# Designing a minibinder against a TlpA family protein disulfide reductase

Target, a TlpA family protein disulfide reductase from Pseudomonadota: MRQLRFIINLKKPYLFPVSLCLLLTSMTSLADISKAPAIHLPAIEGEVDLVQLQDKLVYLDFWASWCDPCRDSFPWMAEMKEKYGSDGLEVVAVNLDKERTLADKFLDTMKVNFVVAFDASGESAEKYKLRGMPGSYLIGRDGNIQASNLGFNDRDKAKLEAALKVLLQQQ

Starting minibinder: MKVEFKDDDDEITAEVFYPKKGKPYAGLLYKNGKPLGVFVIFKDGSDFILNLDLSEETSKKILKKLKKALK

A model of the two together, with the target as the first chain:
Amino acid sequence: MRQLRFIINLKKPYLFPVSLCLLLTSMTSLADISKAPAIHLPAIEGEVDLVQLQDKLVYLDFWASWCDPCRDSFPWMAEMKEKYGSDGLEVVAVNLDKERTLADKFLDTMKVNFVVAFDASGESAEKYKLRGMPGSYLIGRDGNIQASNLGFNDRDKAKLEAALKVLLQQQ
Amino acid sequence: MKVEFKDDDDEITAEVFYPKKGKPYAGLLYKNGKPLGVFVIFKDGSDFILNLDLSEETSKKILKKLKKALK
Repeated sequence: MRQLRFIINLKKPYLFPVSLCLLLTSMTSLADISKAPAIHLPAIEGEVDLVQLQDKLVYLDFWASWCDPCRDSFPWMAEMKEKYGSDGLEVVAVNLDKERTLADKFLDTMKVNFVVAFDASGESAEKYKLRGMPGSYLIGRDGNIQASNLGFNDRDKAKLEAALKVLLQQQ
Repeated sequence: MKVEFKDDDDEITAEVFYPKKGKPYAGLLYKNGKPLGVFVIFKDGSDFILNLDLSEETSKKILKKLKKALK
């Protein structure tokens, strides 16, 4: 009977280090709250997948054909792609029109040198919690949203270009 | 260069990319270790934080404290 007590006590020191597993599990719940929601959409040519752009600074724009300020953002986005594309800028403009023909008419009036994707469901805009249009998100090479902007006017052009330059230098 | 300060109970960190004289201050802001946005402080005194979830009032308060910490 005395030897069974010592056997039970010896089993305590060899319990699995459950506390180490709990620490690892707790760390996963804190990660990636600033991570950009996934984008995997049809584009004019093929598809776009944000995961394939992790080595780039991504300027993500949400637009629709009925969005008048979006007509002003497109020439500016083309200029930014021209200026900074070789420095690692990618421009991705996500269309939210329900009818593709409306998007196509808008695009026929534009010089586009960047990625245009299509999301008639609006699911990507919902995941980004888009609050109005145009809305833009600057996604770093780490996959995090580093900056965001709502609307597009002449003051926005200066702010957004300054932010692109900052993020391109620190990537 | 890295600058840290408090805003109420929040810890604000700025990673300043253009500390050279004669150029605008610009960089990344963090709130409690999480991205808060890109900031720019121009030579003419105009400034911003690029974050659509941040009110203009809150941005001005943070930038005022940042400017003091950069001195």

Every structure and outcome here is a computational prediction, and none has been measured in an experiment.

## 1. L52M

Q: What does L52M, in a binder loop, do to the starting design?

A: It is predicted to be strongly beneficial, and this candidate becomes the current lead. The starting design cannot be placed reliably on the target. Met52 now nestles against the target's Tyr137, Ser148, Asn149 and Leu150, and its backbone hydrogen-bonds to Ser148. Its flexible, unbranched side chain may help the loop settle along these strands.

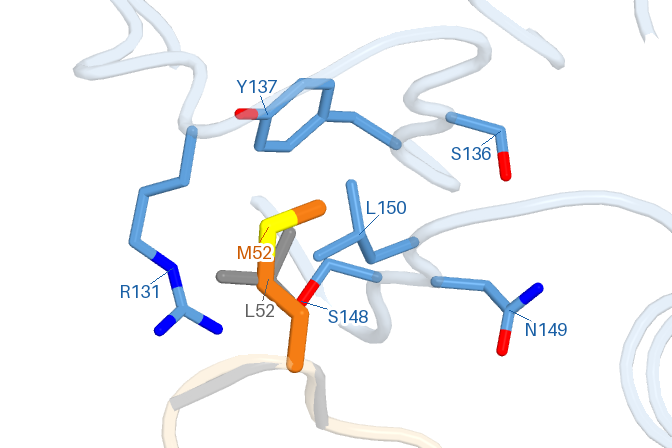
L52M, with the old side chain gray, the new one orange, and target residues including Tyr137, Ser148 and Leu150 blue. Only one of the repeated predictions is pictured each time, with dashes for its possible hydrogen bonds; the text counts only contacts that most of the models share.

## 2. F17L

Q: How does F17L, in the binder's second strand, compare with the current lead?

A: This candidate is predicted to bind more tightly and takes over. Phe17 touches the target's Val166 and Gln170, whereas Leu17 keeps only Val166. A smaller hydrophobic group may fit the end of the target helix more easily.

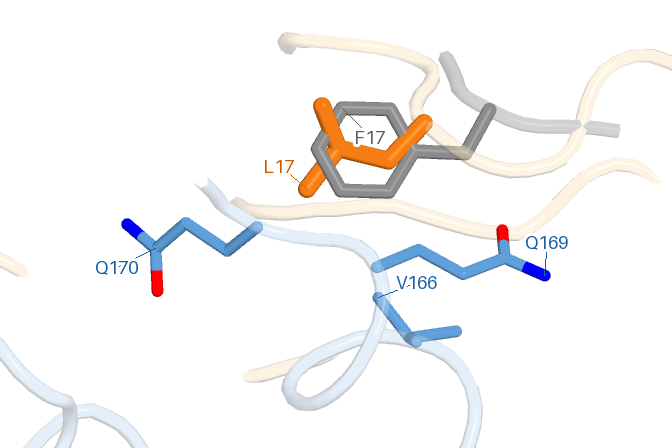
F17L beside target Val166, Gln169 and Gln170.

## 3. K23E

Q: What happens when K23E reverses a charge in a binder loop?

A: The mutation is predicted to be beneficial and is kept. Neither side chain holds a steady contact with the target at this stage, so the contacts do not explain the gain.

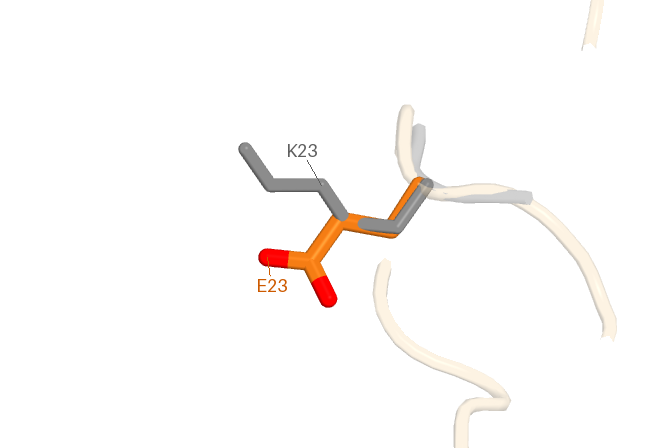
K23E, with no target residue near enough to draw.

## 4. Y18K and N51Y

Q: How do the loop mutations Y18K and N51Y fare together?

A: They are predicted to be strongly deleterious and are dropped. In the current lead, Tyr18 rests on the target's Val166 and Gln169, and Asn51 pairs backbone to backbone with target Ser148. The candidate has no reliable binding position, and either mutation could be responsible.

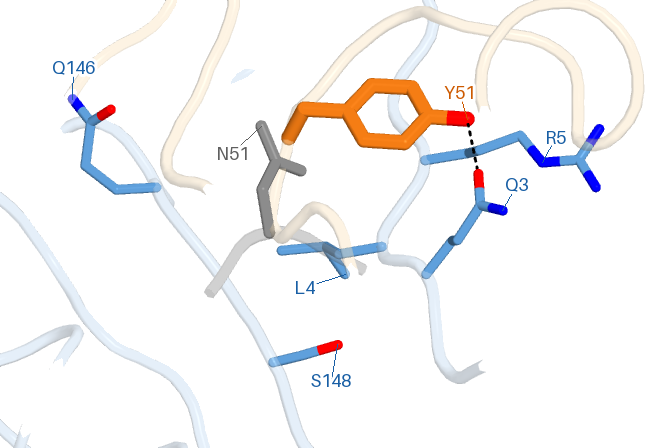
N51Y with target Gln3, Leu4, Arg5, Gln146 and Ser148.

## 5. G37N

Q: What comes of adding a side chain to the binder's fourth strand with G37N?

A: The candidate is predicted to bind far more weakly, so glycine stays. Gly37 grazes the target's Gln146 and Ala147, and Asn37 only Gln146. The binder shifts: its Pro35 and Val38 lose contacts, while its Val40 and Phe42 gain others. There is probably little room for a side chain here.

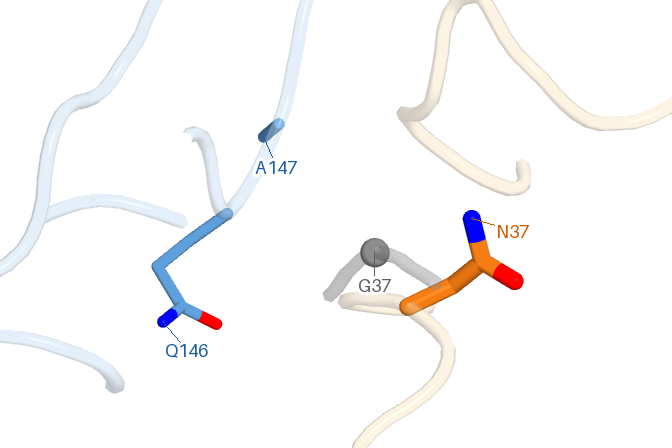
G37N next to target Gln146 and Ala147.

## 6. L28S and N51A

Q: What about L28S in the third strand, combined with N51A?

A: A strongly deleterious effect is predicted, and the current lead stands. Ser28 hydrogen-bonds to the target's Gln170, replacing leucine's packing there. Ala51 only brushes target Ser148, and binder positions 50 and 51 both lose their backbone bonds to it. That lost pairing is a plausible cause, though neither mutation is tested alone.

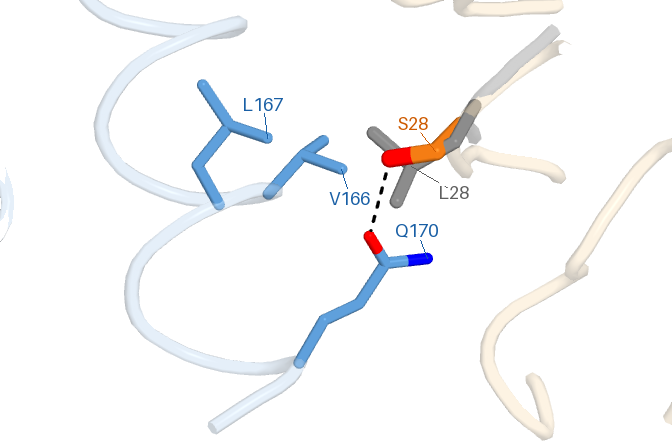
L28S near target Val166, Leu167 and Gln170.

## 7. K43E and F48D

Q: What do two acidic mutations, K43E in a loop and F48D in the fifth strand, do?

A: The pair is predicted to be beneficial, and both are carried forward. Position 43 has no lasting target contact before or after. Asp48 lies against the target's Lys159, as Phe48 does, and adds a salt bridge to it. Binder Glu23 also forms one with target Lys165. Complementing the helix's positive charges probably helps, but the credit cannot be divided.

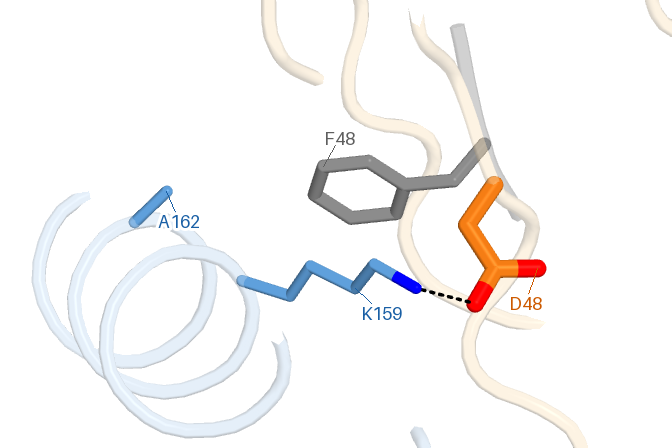
F48D beside target Lys159 and Ala162.

## 8. S59K

Q: How does S59K, in the binder's helix, affect the design?

A: It is predicted to be neutral and is not adopted. Neither serine nor lysine engages the target consistently, which fits the lack of change.

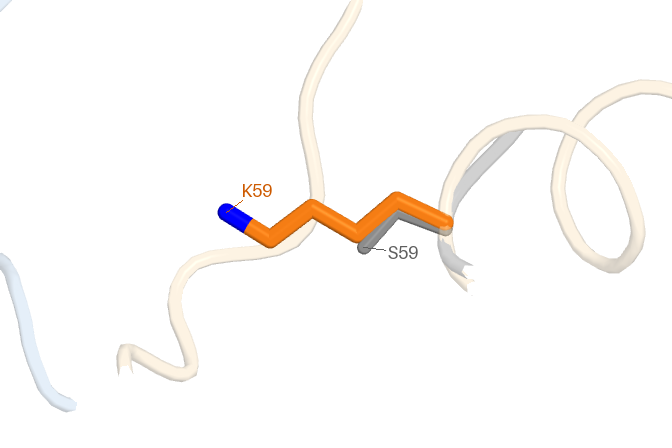
S59K, with the old binder laid onto the new pose and no target residue close enough to show.

## 9. N51Y

Q: What does N51Y do by itself?

A: This candidate is predicted to bind far more weakly and is set aside. Asn51's backbone bond to the target's Ser148 disappears, and Tyr51 merely skims Ser148 and Ile145. Binder Met52 also loses target Arg131. Since the bond is missing with alanine too, asparagine may support the loop shape that pairing requires. N51Y could thus account for candidate 4, leaving Y18K's effect unknown.

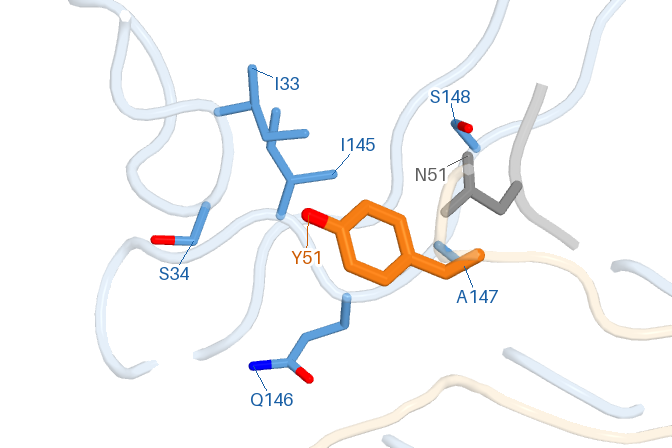
N51Y among target residues including Ile145, Gln146 and Ser148.

## 10. K20E

Q: What follows from K20E, another charge reversal in a loop?

A: The predicted effect is neutral, so Lys20 remains. Neither residue has a stable target partner, and extra negative charge alone does not appear to help.

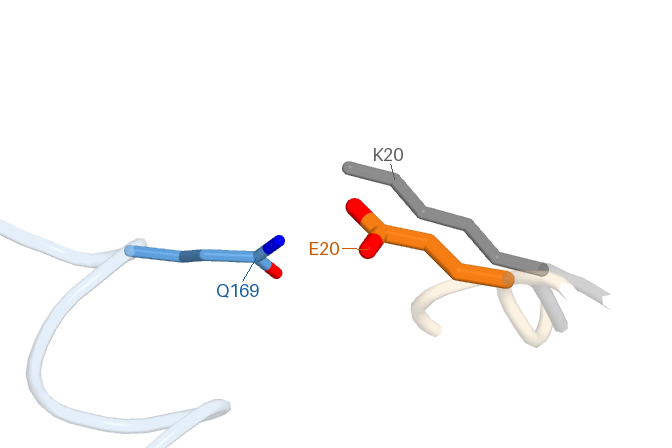
K20E with target Gln169.

## 11. V38K

Q: How does the fourth strand respond to V38K?

A: The mutation is predicted to be strongly deleterious and is discarded. Val38 sits against the target's Ala147, Ala163 and Leu167, a nonpolar patch between strand and helix. With lysine, no dependable complex emerges, probably because burying a charge there is costly.

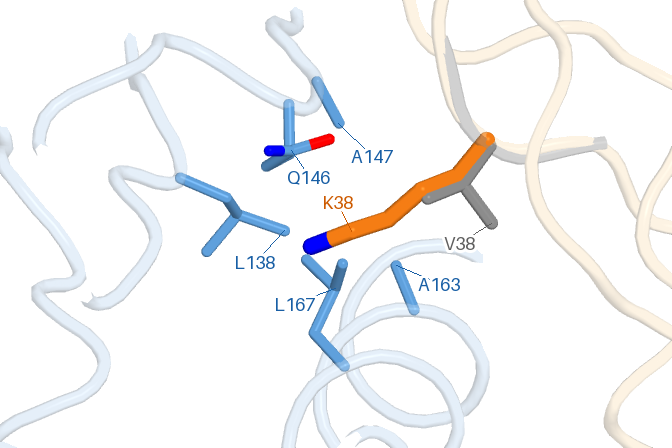
The V38K variant laid onto the earlier design's pose, near target Ala147, Ala163 and Leu167.

## 12. Y30L

Q: What is the effect of Y30L in the third strand?

A: The candidate is predicted to bind more tightly and becomes the current lead. Tyr30 just reaches the target's Gln170, while Leu30 makes no persistent contact, and binder Leu28 lets go of target Val166. These contacts offer no clear reason for the improvement.

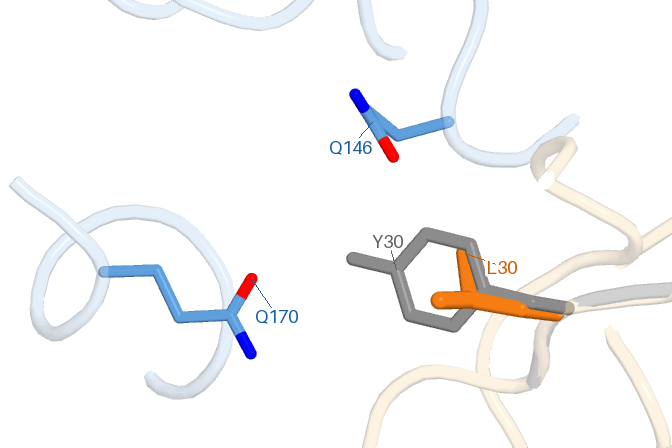
Y30L with target Gln146 and Gln170.

## 13. D53Y

Q: What happens when D53Y puts an aromatic ring in the loop beside Met52?

A: It is predicted to be neutral, and Asp53 stays. Aspartate forms a salt bridge with the target's Arg131. Tyrosine instead leans on target Arg131 and Tyr137, hydrogen-bonding to Tyr137 and to the backbones of Tyr128 and Lys129. The new interactions may roughly repay the lost charge pair.

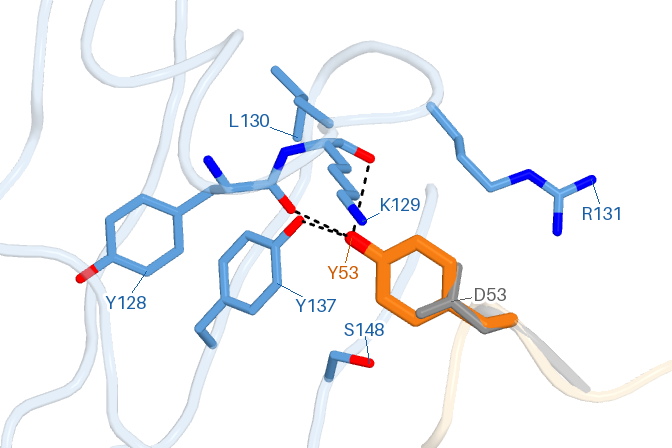
D53Y near target Tyr128, Lys129, Arg131 and Tyr137.

## 14. V38F and F42I

Q: How do V38F and F42I, both in the fourth strand, turn out?

A: Together they are predicted to be strongly deleterious, and neither is kept. Phe38 retains valine's partners and adds target Val166, while Ile42, like Phe42, contacts the target's Ala158 and Lys159. Among other rearrangements, binder Glu23 loses its salt bridge to target Lys165, and binder Pro35 leaves target Gln146. The ring at 38 may be too bulky, although F42I could contribute.

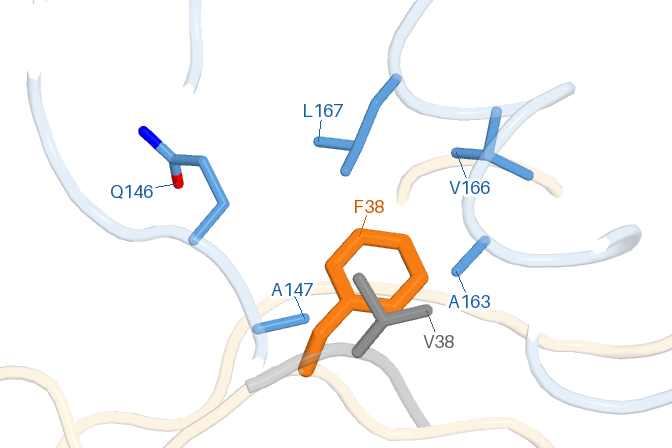
V38F beside target Ala147, Ala163, Val166 and Leu167.

## 15. V38I and L50F

Q: What results from V38I together with the loop mutation L50F?

A: The candidate is predicted to bind far more weakly, leaving the current lead in place. Ile38 meets the same residues as valine. Phe50 keeps leucine's backbone bond to target Ser148 and its contacts with Lys159 and Leu160, adding Asn149 and Ala163. However, binder Asp48 loses its salt bridge and ends up near the target's like-charged Asp156. Extra bulk at either position may displace it.

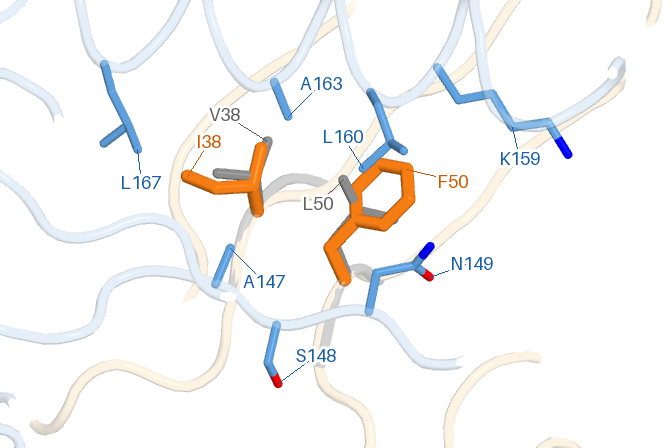
L50F and V38I with target residues including Ala147, Ser148, Lys159 and Ala163.

## 16. L17K and D48F

Q: What if L17K accompanies D48F, which restores the original phenylalanine?

A: The combination is predicted to be deleterious and is dropped. Lys17 keeps leucine's contact with the target's Val166 but loses the one with Gln169. Phe48 lies against target Arg155 and Lys159, without aspartate's salt bridge. This agrees with candidate 7, though again position 48 does not change alone.

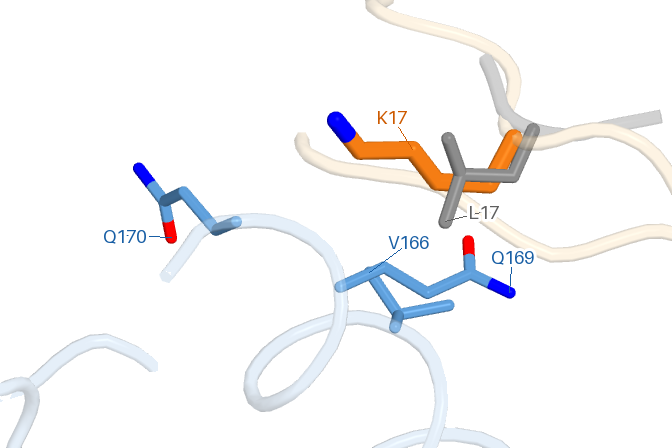
L17K beside target Val166, Gln169 and Gln170.

## 17. M52I

Q: How does a branched side chain fare in M52I?

A: The mutation is predicted to be neutral, so methionine is retained. Ile52 preserves the packing against the target's Tyr137, Ser148, Asn149 and Leu150, and trades packing against Arg131 for a backbone hydrogen bond. Branching alone therefore seems unlikely to explain leucine's poor showing in the starting design; the precise shape may matter more.

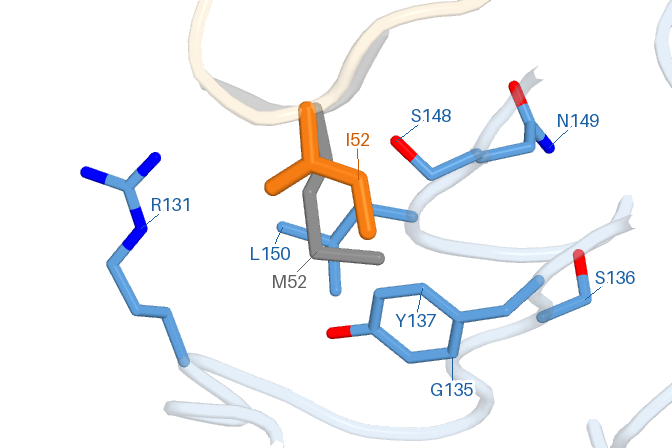
M52I among target Arg131, Tyr137, Ser148, Asn149 and Leu150.

## 18. L50Q

Q: What does the polar mutation L50Q do in the same loop?

A: It is predicted to be strongly deleterious and is rejected. Gln50 keeps the backbone bond to the target's Ser148 and the contact with Lys159, but loses Leu160. Backbone pairing seems insufficient without a hydrophobic side chain against that target leucine.

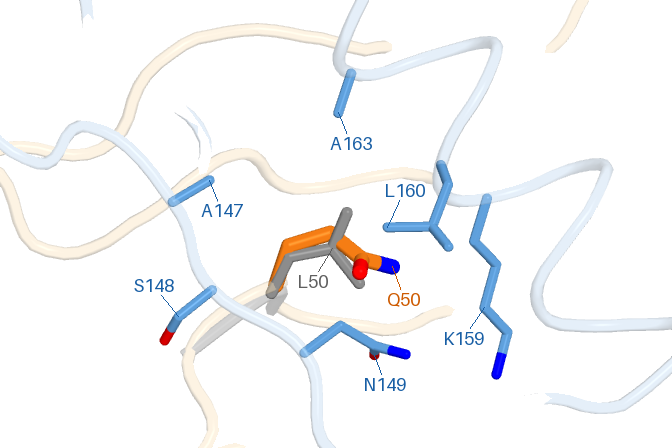
L50Q near target Ser148, Lys159 and Leu160.

## The resulting design

Candidate 12 is the best overall and is predicted to bind far more tightly than the starting design, with a confidently modelled interface. It carries F17L, K23E, Y30L, K43E, F48D and L52M.

Final sequence: MKVEFKDDDDEITAEVLYPKKGEPYAGLLLKNGKPLGVFVIFEDGSDDILNMDLSEETSKKILKKLKKALK

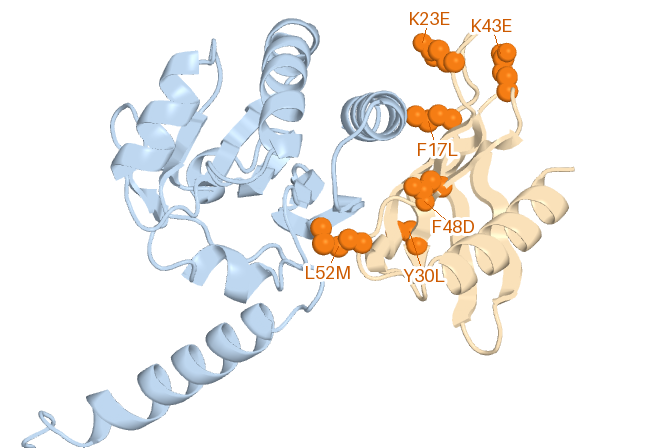
The whole final complex, with the target pale blue, the binder pale orange, and side chains that differ from the start as orange spheres.

## What this target wants from a binder

The predictions favor a binder loop at positions 50 to 52 whose backbone hydrogen-bonds to the target's Ser148. They prefer hydrophobic leucine at 50, asparagine at 51, and methionine or isoleucine at 52 against target Tyr137 and Leu150. At binder position 53, either aspartate or tyrosine can engage target Arg131.

Along the target helix, they favor compact, nonpolar Val38 on the binder, with Gly37 beside it and further packing from the binder's Leu17, Val40 and Phe42. Acidic residues at binder positions 23 and 48 complement target Lys165 and Lys159, although the benefit of Asp48 is never isolated.

The predictions argue against asparagine at binder position 37, lysine at 38, glutamine at 50 and tyrosine at 51. Larger hydrophobic residues at 38 and 50 also look risky, on the evidence of paired mutations only. Added contacts appear to be worth little when they cost the backbone pairing or the salt bridges to the helix.